Biochemist: The target is a putative 8-oxo-dGTP diphosphatase from Actinomycetes: MQTNPGCVAVILTSRQEIILQHRDDKPEICWPGYWSLPGGGAEPGETPMDTVLREIKEETGVVPDEIAEVPVTPYEPAKNPPHVFLGSWDGAEQDLVLGEGQALRLFPMSQLPQKMPPHIRHYIDQLIRGVTES

The starting binder is a nanobody: QVQLQESGGGLVQAGGSLRLSCAKSGRTSSINTMGWFRQAPGKEREFVAAIIMFVGFTNYADSVKGRFTILRDKGMNTAYLQMNSLEPEDTAVYYCAAGPYLSDDPEDFDFWGQGTQVTVSS

Co-folded model of the target and the binder:
């Protein structure tokens, strides 16, 4: 059975920080207690942009200053990745509004948390991997 | 369709400075990164610097760190390369590039300028 892929957003500040959401510890959800990107699934009639903007606003209170979809390669072979968006926002951590999960944090890109789903880390690394040493 | 136009190249003595500009025009929703590559005679094109235009994340080749700075304007349509402490080995045609990723790989850049010559005399 094929389902529509969801959307996730990599939202960065000019201070080189990323918005991450601490997922609830509930055993019935995927990746309980991990840090992940804001995002979610489409509602009827939404484009991927409609979906990601709605989910960002609901989960974090953020309206990005700029946002665009970016191509990614799948983390898992033979599966379509989610729609991944790159966005900018220059608010402060205290301006975030927790709508889902345990917490919202701005993490310096140099200090990403270790408890992050591997596919989420894959997408983040792909967008900025060019900054790593070769 | 995106078009890139470089300017600012020229002749400069070693130790001098130049500032290259690259203006991006046209429309595409997925092009968030601008960068600079260079090609010296008889050599392959090499990465110099790149920047994510939305947020200002940068990457530099080791050979230019501390001497070159990539910058963006507030309109997010122009990238600059400030080149200080120029050496004769910096002599090359400098190409502006644009693509979706912050990357040092030319295959990750979808659009390219025509190039501008920088010549550093000893």
């Amino acid at each position: 059975m094929q389902t529509n892929p969801g959307c996730v957003a990599v939202i960065l500040t000019s201070r080189q920080e990323i918005i991450l959401q601490h997922r609830d510890d509930k055993p019935e959800i995927c990746w309980p207690g991990y840090w992940s990107l804001p995002g979610g699934g489409a509602e009827p009639g939404e484009t991927p942009m409609d979906t990601v903007l709605r989910e960002i606003k609901e989960e974090t209170g953020v309206v990005p200053d700029e946002i665009a979809e970016v191509p990614v390669t799948p983390y898992e072979p033979a599966k379509n990745p989610p729609h991944v968006f790159l966005g900018s926002w220059d608010g402060a951590e205290q301006d975030l509004v927790l709508g889902e999960g345990q917490a919202l944090r701005l993490f310096p890109m140099s200090q990403l948390p270790q408890k992050m789903p591997p596919h989420i880390r894959h997408y983040i690394d792909q967008l900025i991997r060019g900054v790593t040493e070769s | 369709q995106v078009q890139l136009q470089e300017s600012g190249g020229g002749l400069v003595q070693a130790g001098g400075s130049l500032r290259l500009s690259c203006a991006k025009s046209g429309r595409t929703s997925s092009i968030n990164t601008m960068g600079w590559f260079r090609q010296a005679p008889g050599k392959e094109r090499e990465f110099v610097a790149a920047i994510i235009m939305f947020v200002g994340f940068t990457n530099y080749a080791d050979s230019v760190k501390g001497r070159f700075t990539i910058l963006r304007d507030k309109g997010m349509n122009t990238a600059y390369l400030q080149m200080n402490s120029l050496e004769p080995e910096d002599t090359a045609v400098y190409y502006c590039a644009a693509g979706p990723y912050l990357s040092d790989d030319p295959e990750d850049f979808d659009f390219w300028g025509q190039g501008t010559q920088v010549t550093v005399s000893s």

Where does it sit?

Structural biologist: Its CDR2 loop covers target strands around Leu12 and Leu86, while CDR3 meets the target's Pro71 and the helix bearing Gln126 to Ile128. Numbering runs sequentially along each chain, without an antibody scheme. All structures and binding changes here are computed predictions, not laboratory measurements.

Biochemist: The binder's Val55 rests against target Leu12 and Ser88. What is the predicted effect of V55T?

Structural biologist: Decline. The variant has no reliable placement on the target. Threonine swaps a methyl for a hydroxyl, which probably suits the greasy Leu12 less well.

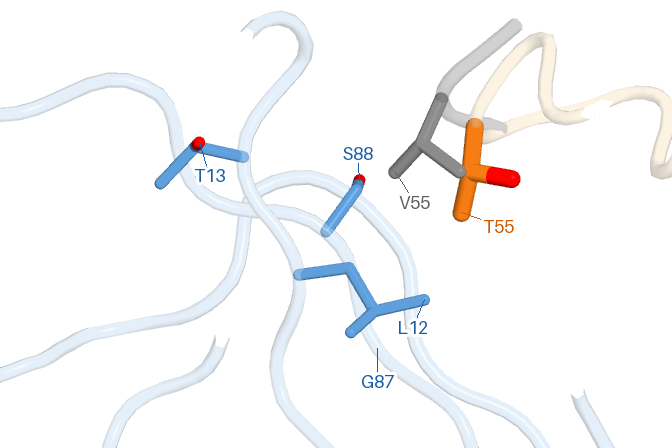
V55T near target Leu12 and Ser88, with the old side chain gray, the new one orange and target residues blue. Each close-up shows one of several predicted models, with close polar atoms joined by dashes; the discussion ignores those that don't recur across predictions.

Biochemist: Binder Phe57 touches target Leu12, Gln16, Met109 and Ile128. Binder Tyr101 hydrogen-bonds to the target's Pro71 backbone and leans on Gln126 and Leu127. Would you expect F57Q with Y101H to help?

Structural biologist: No, it should greatly hinder engagement. No convincing complex emerges. Both mutations reduce hydrophobic surface, a plausible cause, but their effects can't be separated.

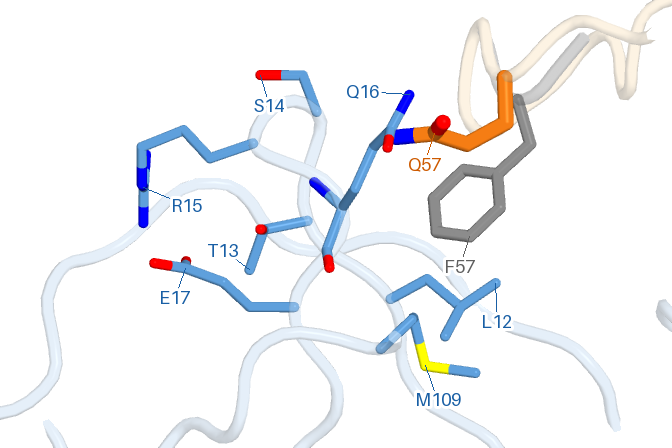
F57Q, overlaid on the parent's pose, near target Leu12, Gln16 and Met109.

Biochemist: Binder Ser29 grazes target Glu69. Where does S29G, paired with V55I beside target Leu12 and Ser88, stand relative to the parent sequence?

Structural biologist: Behind it in predicted binding, with an uncertain pose. Isoleucine might crowd the site, or glycine might loosen CDR1.

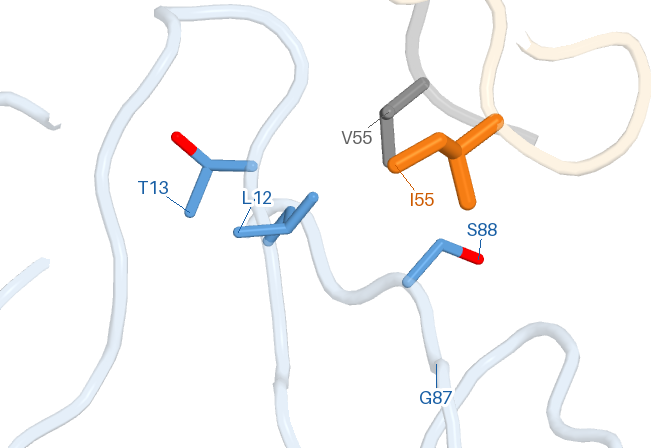
V55I near target Leu12, Thr13, Gly87 and Ser88.

Biochemist: Binder Phe54 lies on target Glu66, Ile67, Ala68 and Leu86. Any binding benefit from F54M?

Structural biologist: Yes, a predicted benefit, and it joins the parent sequence. Methionine gives up target Ala68, keeps the others and reaches Gly87 and Ser88. A flexible hydrophobic chain may follow these strands better than a rigid ring.

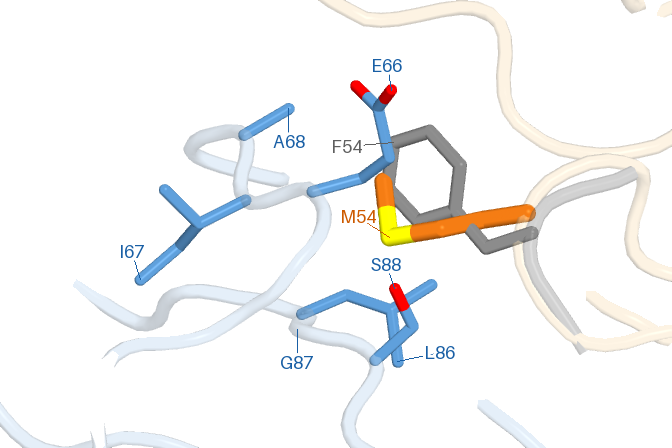
F54M among target Glu66 to Ala68 and Leu86 to Ser88.

Biochemist: Back to binder Phe57, against target Leu12, Gln16, Met109 and Ile128. How would you sum up F57S?

Structural biologist: A steep predicted decline. Serine only brushes target Thr13, Gln16 and Met109, and seems too small and polar to cover this largely hydrophobic patch.

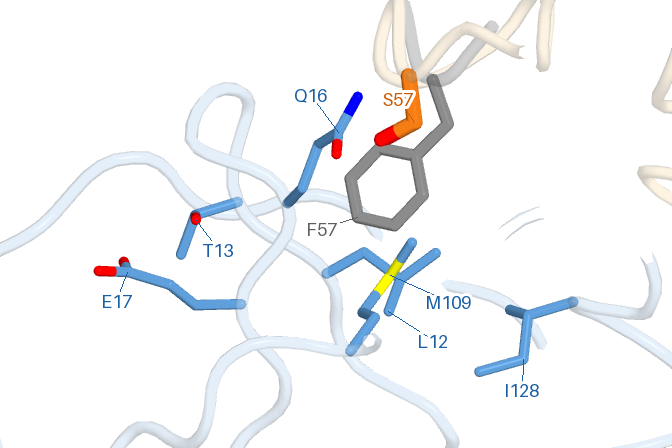
F57S near target Leu12, Gln16, Met109 and Ile128.

Biochemist: In the current parent sequence, Tyr101 contacts target Pro71, Gln126 and Leu127, hydrogen-bonding to the first two. Should Y101I help?

Structural biologist: No, it is expected to hinder binding. Isoleucine retains only the Leu127 contact and neither hydrogen bond, so it probably cannot bridge the target's loop and helix.

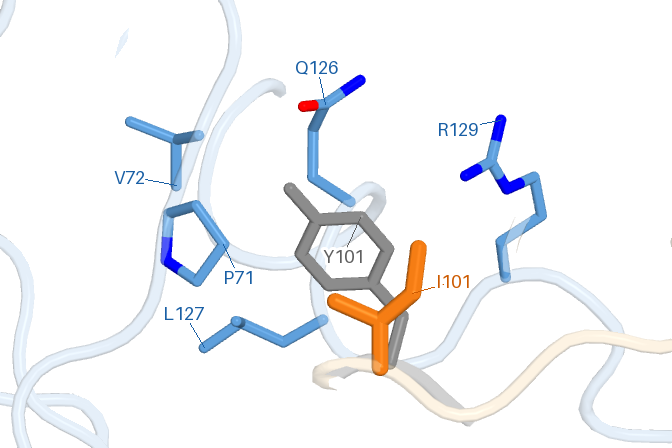
Y101I near target Pro71, Gln126 and Leu127.

Biochemist: Binder Leu102 touches target Ile128 and makes backbone hydrogen bonds with Leu127 and Arg129. Where does L102W stand?

Structural biologist: Far behind the parent sequence in the prediction. Tryptophan still meets Ile128, but both backbone bonds disappear, as does the bond from binder Tyr101 to target Pro71. The bulky ring likely pushes CDR3 out of position.

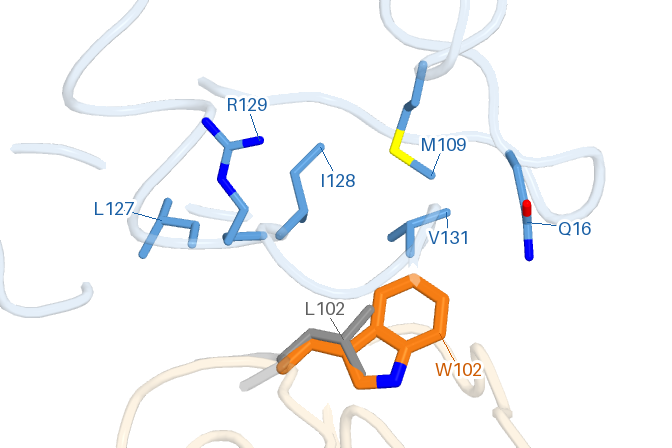
L102W near target Leu127, Ile128 and Arg129.

Biochemist: Binder Pro100 sits against target Pro71, while binder Asp105 has no lasting contact. Any benefit from P100L with D105N?

Structural biologist: None, the pair is a predicted liability. Leucine still touches Pro71, and the new asparagine stays unengaged. Binder Val55 gains target Leu86, but binder Asn32 loses it, and binder Met54 loses target Gly87. Removing either proline's rigidity or the charge may shift how the nanobody sits.

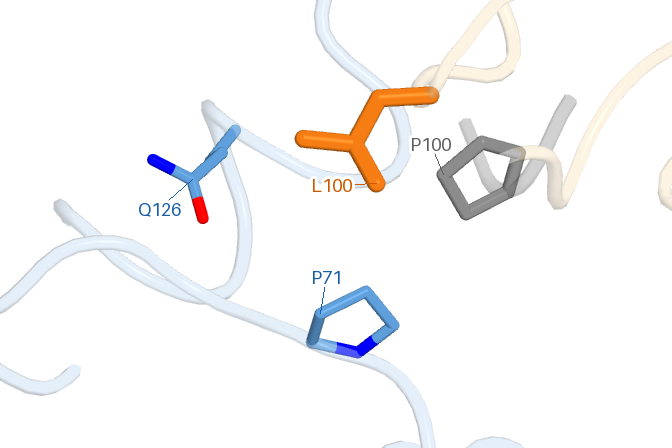
P100L near target Pro71 and Gln126.

Biochemist: V55E with Y101W changes the valine on target Leu12 and Ser88 and the tyrosine linking target Pro71 to Gln126. Briefly, what is the consequence?

Structural biologist: A large computed decline, with no dependable pose. A charge beside Leu12 could be costly, and tryptophan may not reproduce tyrosine's hydrogen bonds. Either could be responsible.

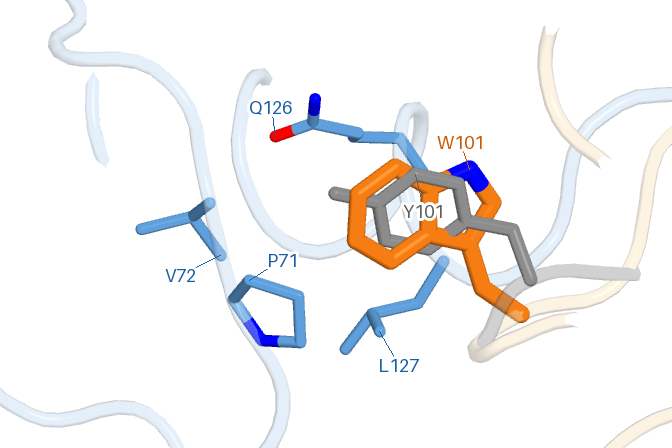
Y101W, overlaid on the parent's pose, near target Pro71, Gln126 and Leu127.

Biochemist: Binder Ser30 skims target Glu69 and Pro71. Would you expect S30N to help?

Structural biologist: No, predicted engagement seems unaffected, and the parent sequence stays. Asparagine just grazes Glu69, so this peripheral position probably contributes little with either side chain.

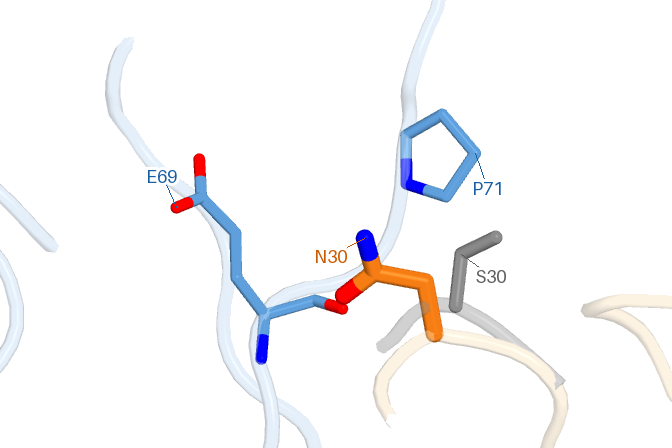
S30N near target Glu69 and Pro71.

Biochemist: F57I replaces the ring on target Leu12, Gln16, Met109 and Ile128. How does that variant compare?

Structural biologist: It comes out ahead in modelled binding and becomes the parent sequence. Isoleucine loses Ile128 but holds the other three, while binder Val55 gains target Thr13. A more compact hydrophobic group may let CDR2 settle closer.

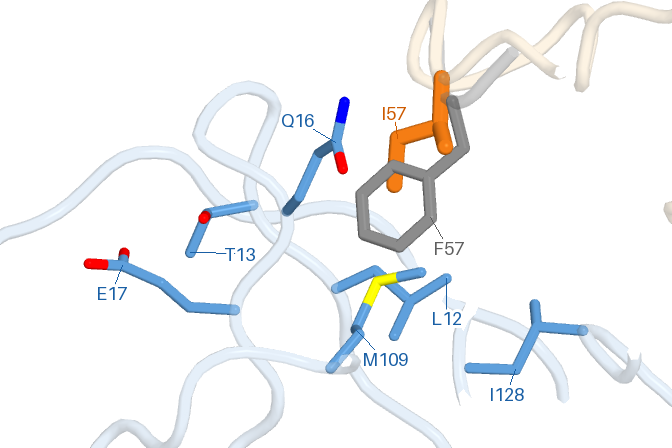
F57I near target Leu12, Thr13, Gln16 and Met109.

Biochemist: Any benefit from Y101D, at the tyrosine spanning target Pro71, Gln126 and Leu127?

Structural biologist: None, it is a severe predicted liability, and the binder's placement becomes uncertain. Aspartate is probably too short to span that gap, and it puts a charge beside nonpolar residues.

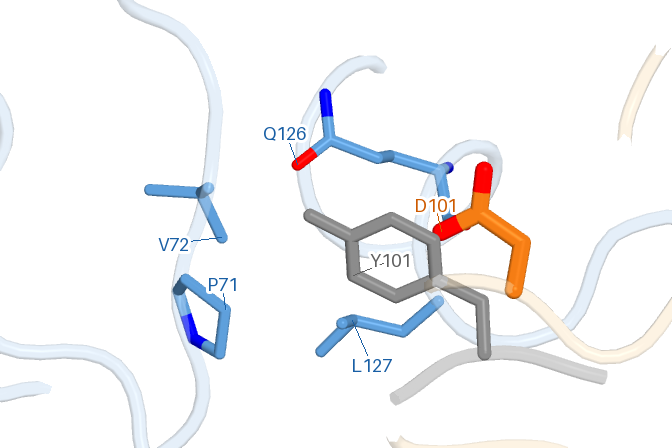
Y101D near target Pro71, Val72, Gln126 and Leu127.

Biochemist: Binder Ile57 now covers target Leu12, Gln16 and Met109. A verdict on the prediction on I57A?

Structural biologist: Decline. Alanine keeps only Gln16. Losing both hydrophobic partners suggests that shrinking this side chain pays only while it can still reach them.

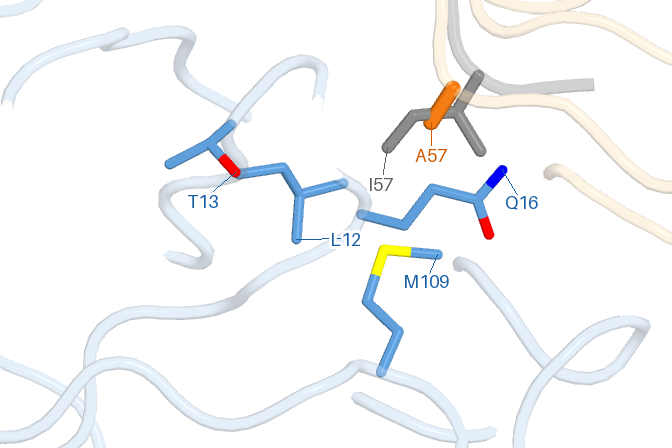
I57A near target Leu12, Gln16 and Met109.

Biochemist: Binder Pro100 and Tyr101 both touch target Pro71, and the tyrosine also meets the helix. Should P100L with Y101V help?

Structural biologist: No, predicted binding suffers greatly. Leucine keeps Pro71 and valine touches target Gln126 and Leu127, but tyrosine's hydrogen bonds are gone. Binder Met54 trades target Ser88 for Ala68, and binder Asn32 and Val55 lose target Leu86 and Thr13, respectively. The missing bonds may matter, though neither mutation is isolated here.

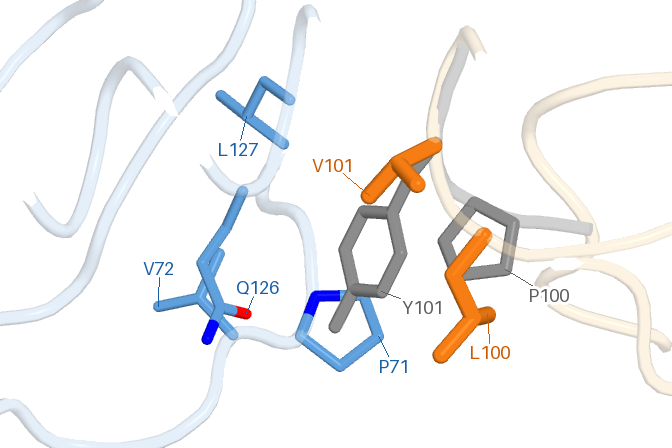
Y101V and P100L near target Pro71, Gln126 and Leu127.

Biochemist: Binder Asn59 lightly touches target Gly130. Where does N59R stand when combined with Y101D, at the tyrosine bonded to target Pro71 and Gln126?

Structural biologist: Far behind the parent sequence, as computed, and without a trustworthy pose. Y101D alone already does comparable damage. Arginine offers no rescue, but its own effect is unclear.

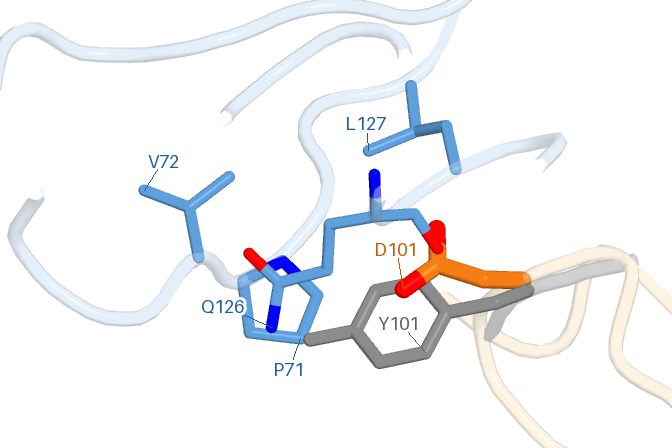
Y101D, overlaid on the parent's pose, near target Pro71, Gln126 and Leu127.

Biochemist: Any benefit from Y101Q, which offers an amide to those same hydrogen-bond partners?

Structural biologist: None, it is a major predicted liability. Glutamine lies against target Gln126 and Leu127 but forms neither bond. Binder Asn32, Val55 and Ile57 also lose target Leu86, Thr13 and Met109, respectively. Polarity apparently isn't enough without the ring's reach and stiffness.

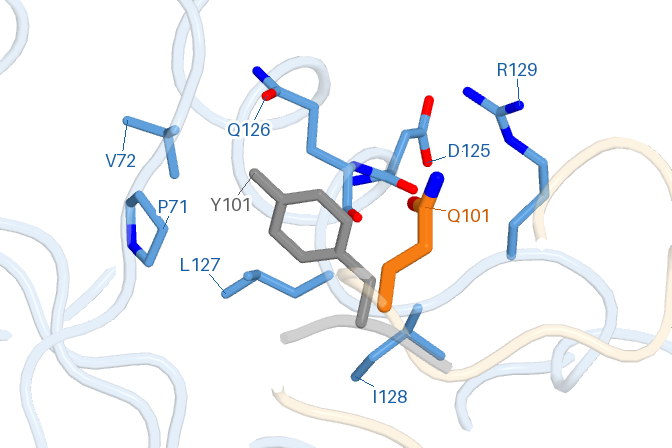
Y101Q near target Pro71 and Asp125 to Arg129.

Biochemist: Y101F keeps the ring that meets target Pro71, Gln126 and Leu127, and removes the hydroxyl. Your short verdict?

Structural biologist: A sharp predicted decline. Phenylalanine makes only glancing contact with all three and no hydrogen bonds, and binder Val55 loses target Thr13. The hydroxyl probably anchors the ring where it can pack.

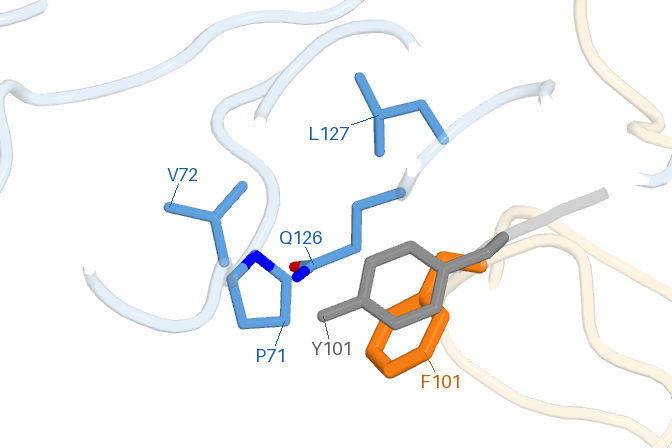
Y101F near target Pro71, Gln126 and Leu127.

Biochemist: Neither Thr33 in CDR1 nor Glu107 in CDR3 touches the target consistently. Would you expect T33V with E107S to help?

Structural biologist: Yes, the pair is predicted to help, and both enter the parent sequence. Neither new residue makes a stable target contact, so contacts don't explain the gain. Altered loop packing or reduced negative charge might, but neither mutation can be credited alone.

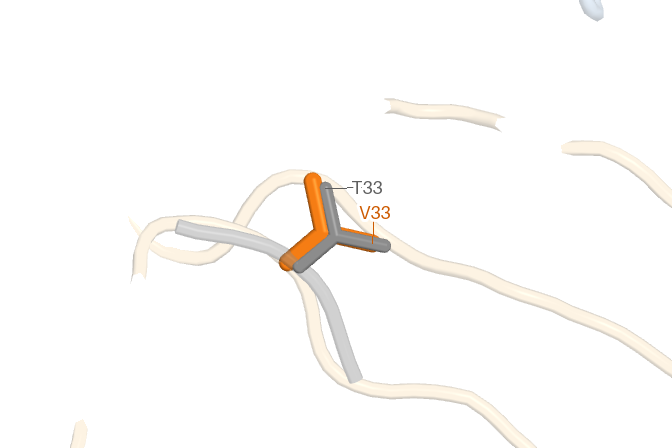
T33V, with no target residue close enough to be drawn.

Biochemist: Which design is best overall?

Structural biologist: The one carrying T33V, F54M, F57I and E107S, with a confidently modelled interface and far better predicted binding than the start: QVQLQESGGGLVQAGGSLRLSCAKSGRTSSINVMGWFRQAPGKEREFVAAIIMMVGITNYADSVKGRFTILRDKGMNTAYLQMNSLEPEDTAVYYCAAGPYLSDDPSDFDFWGQGTQVTVSS

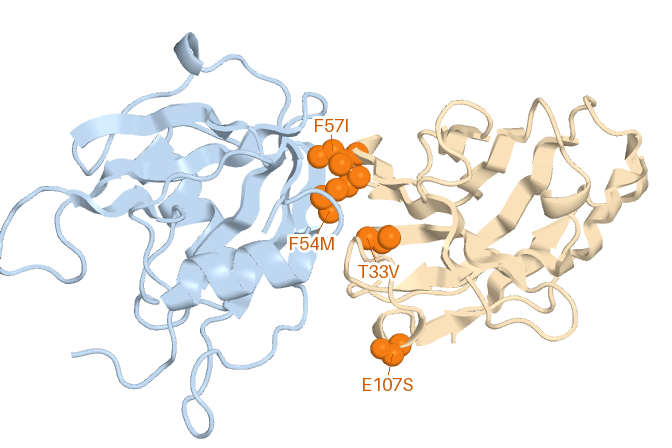
The final complex, with the target pale blue, the binder pale orange and side chains that differ from the start as orange spheres.

Biochemist: So what does this target want from a binder?

Structural biologist: The predictions favor moderately sized hydrophobic side chains in CDR2: flexible Met54 against target Ile67 and Leu86, Val55 against target Leu12, and Ile57 across target Leu12 and Met109. In CDR3 they favor Tyr101, with both ring and hydroxyl, linking target Pro71 to Gln126, and Leu102, whose backbone bonds to target Leu127 and Gly130 in the final model. There, target Arg129 also forms a hydrogen bond with binder Ser103 and a salt bridge with binder Asp108. Away from the contacts, binder Val33 and Ser107 are favored as a pair.

On the binder, the predictions argue against polar residues at 55, small or polar ones at 57, tryptophan's bulk at 102, and every tested replacement of Tyr101.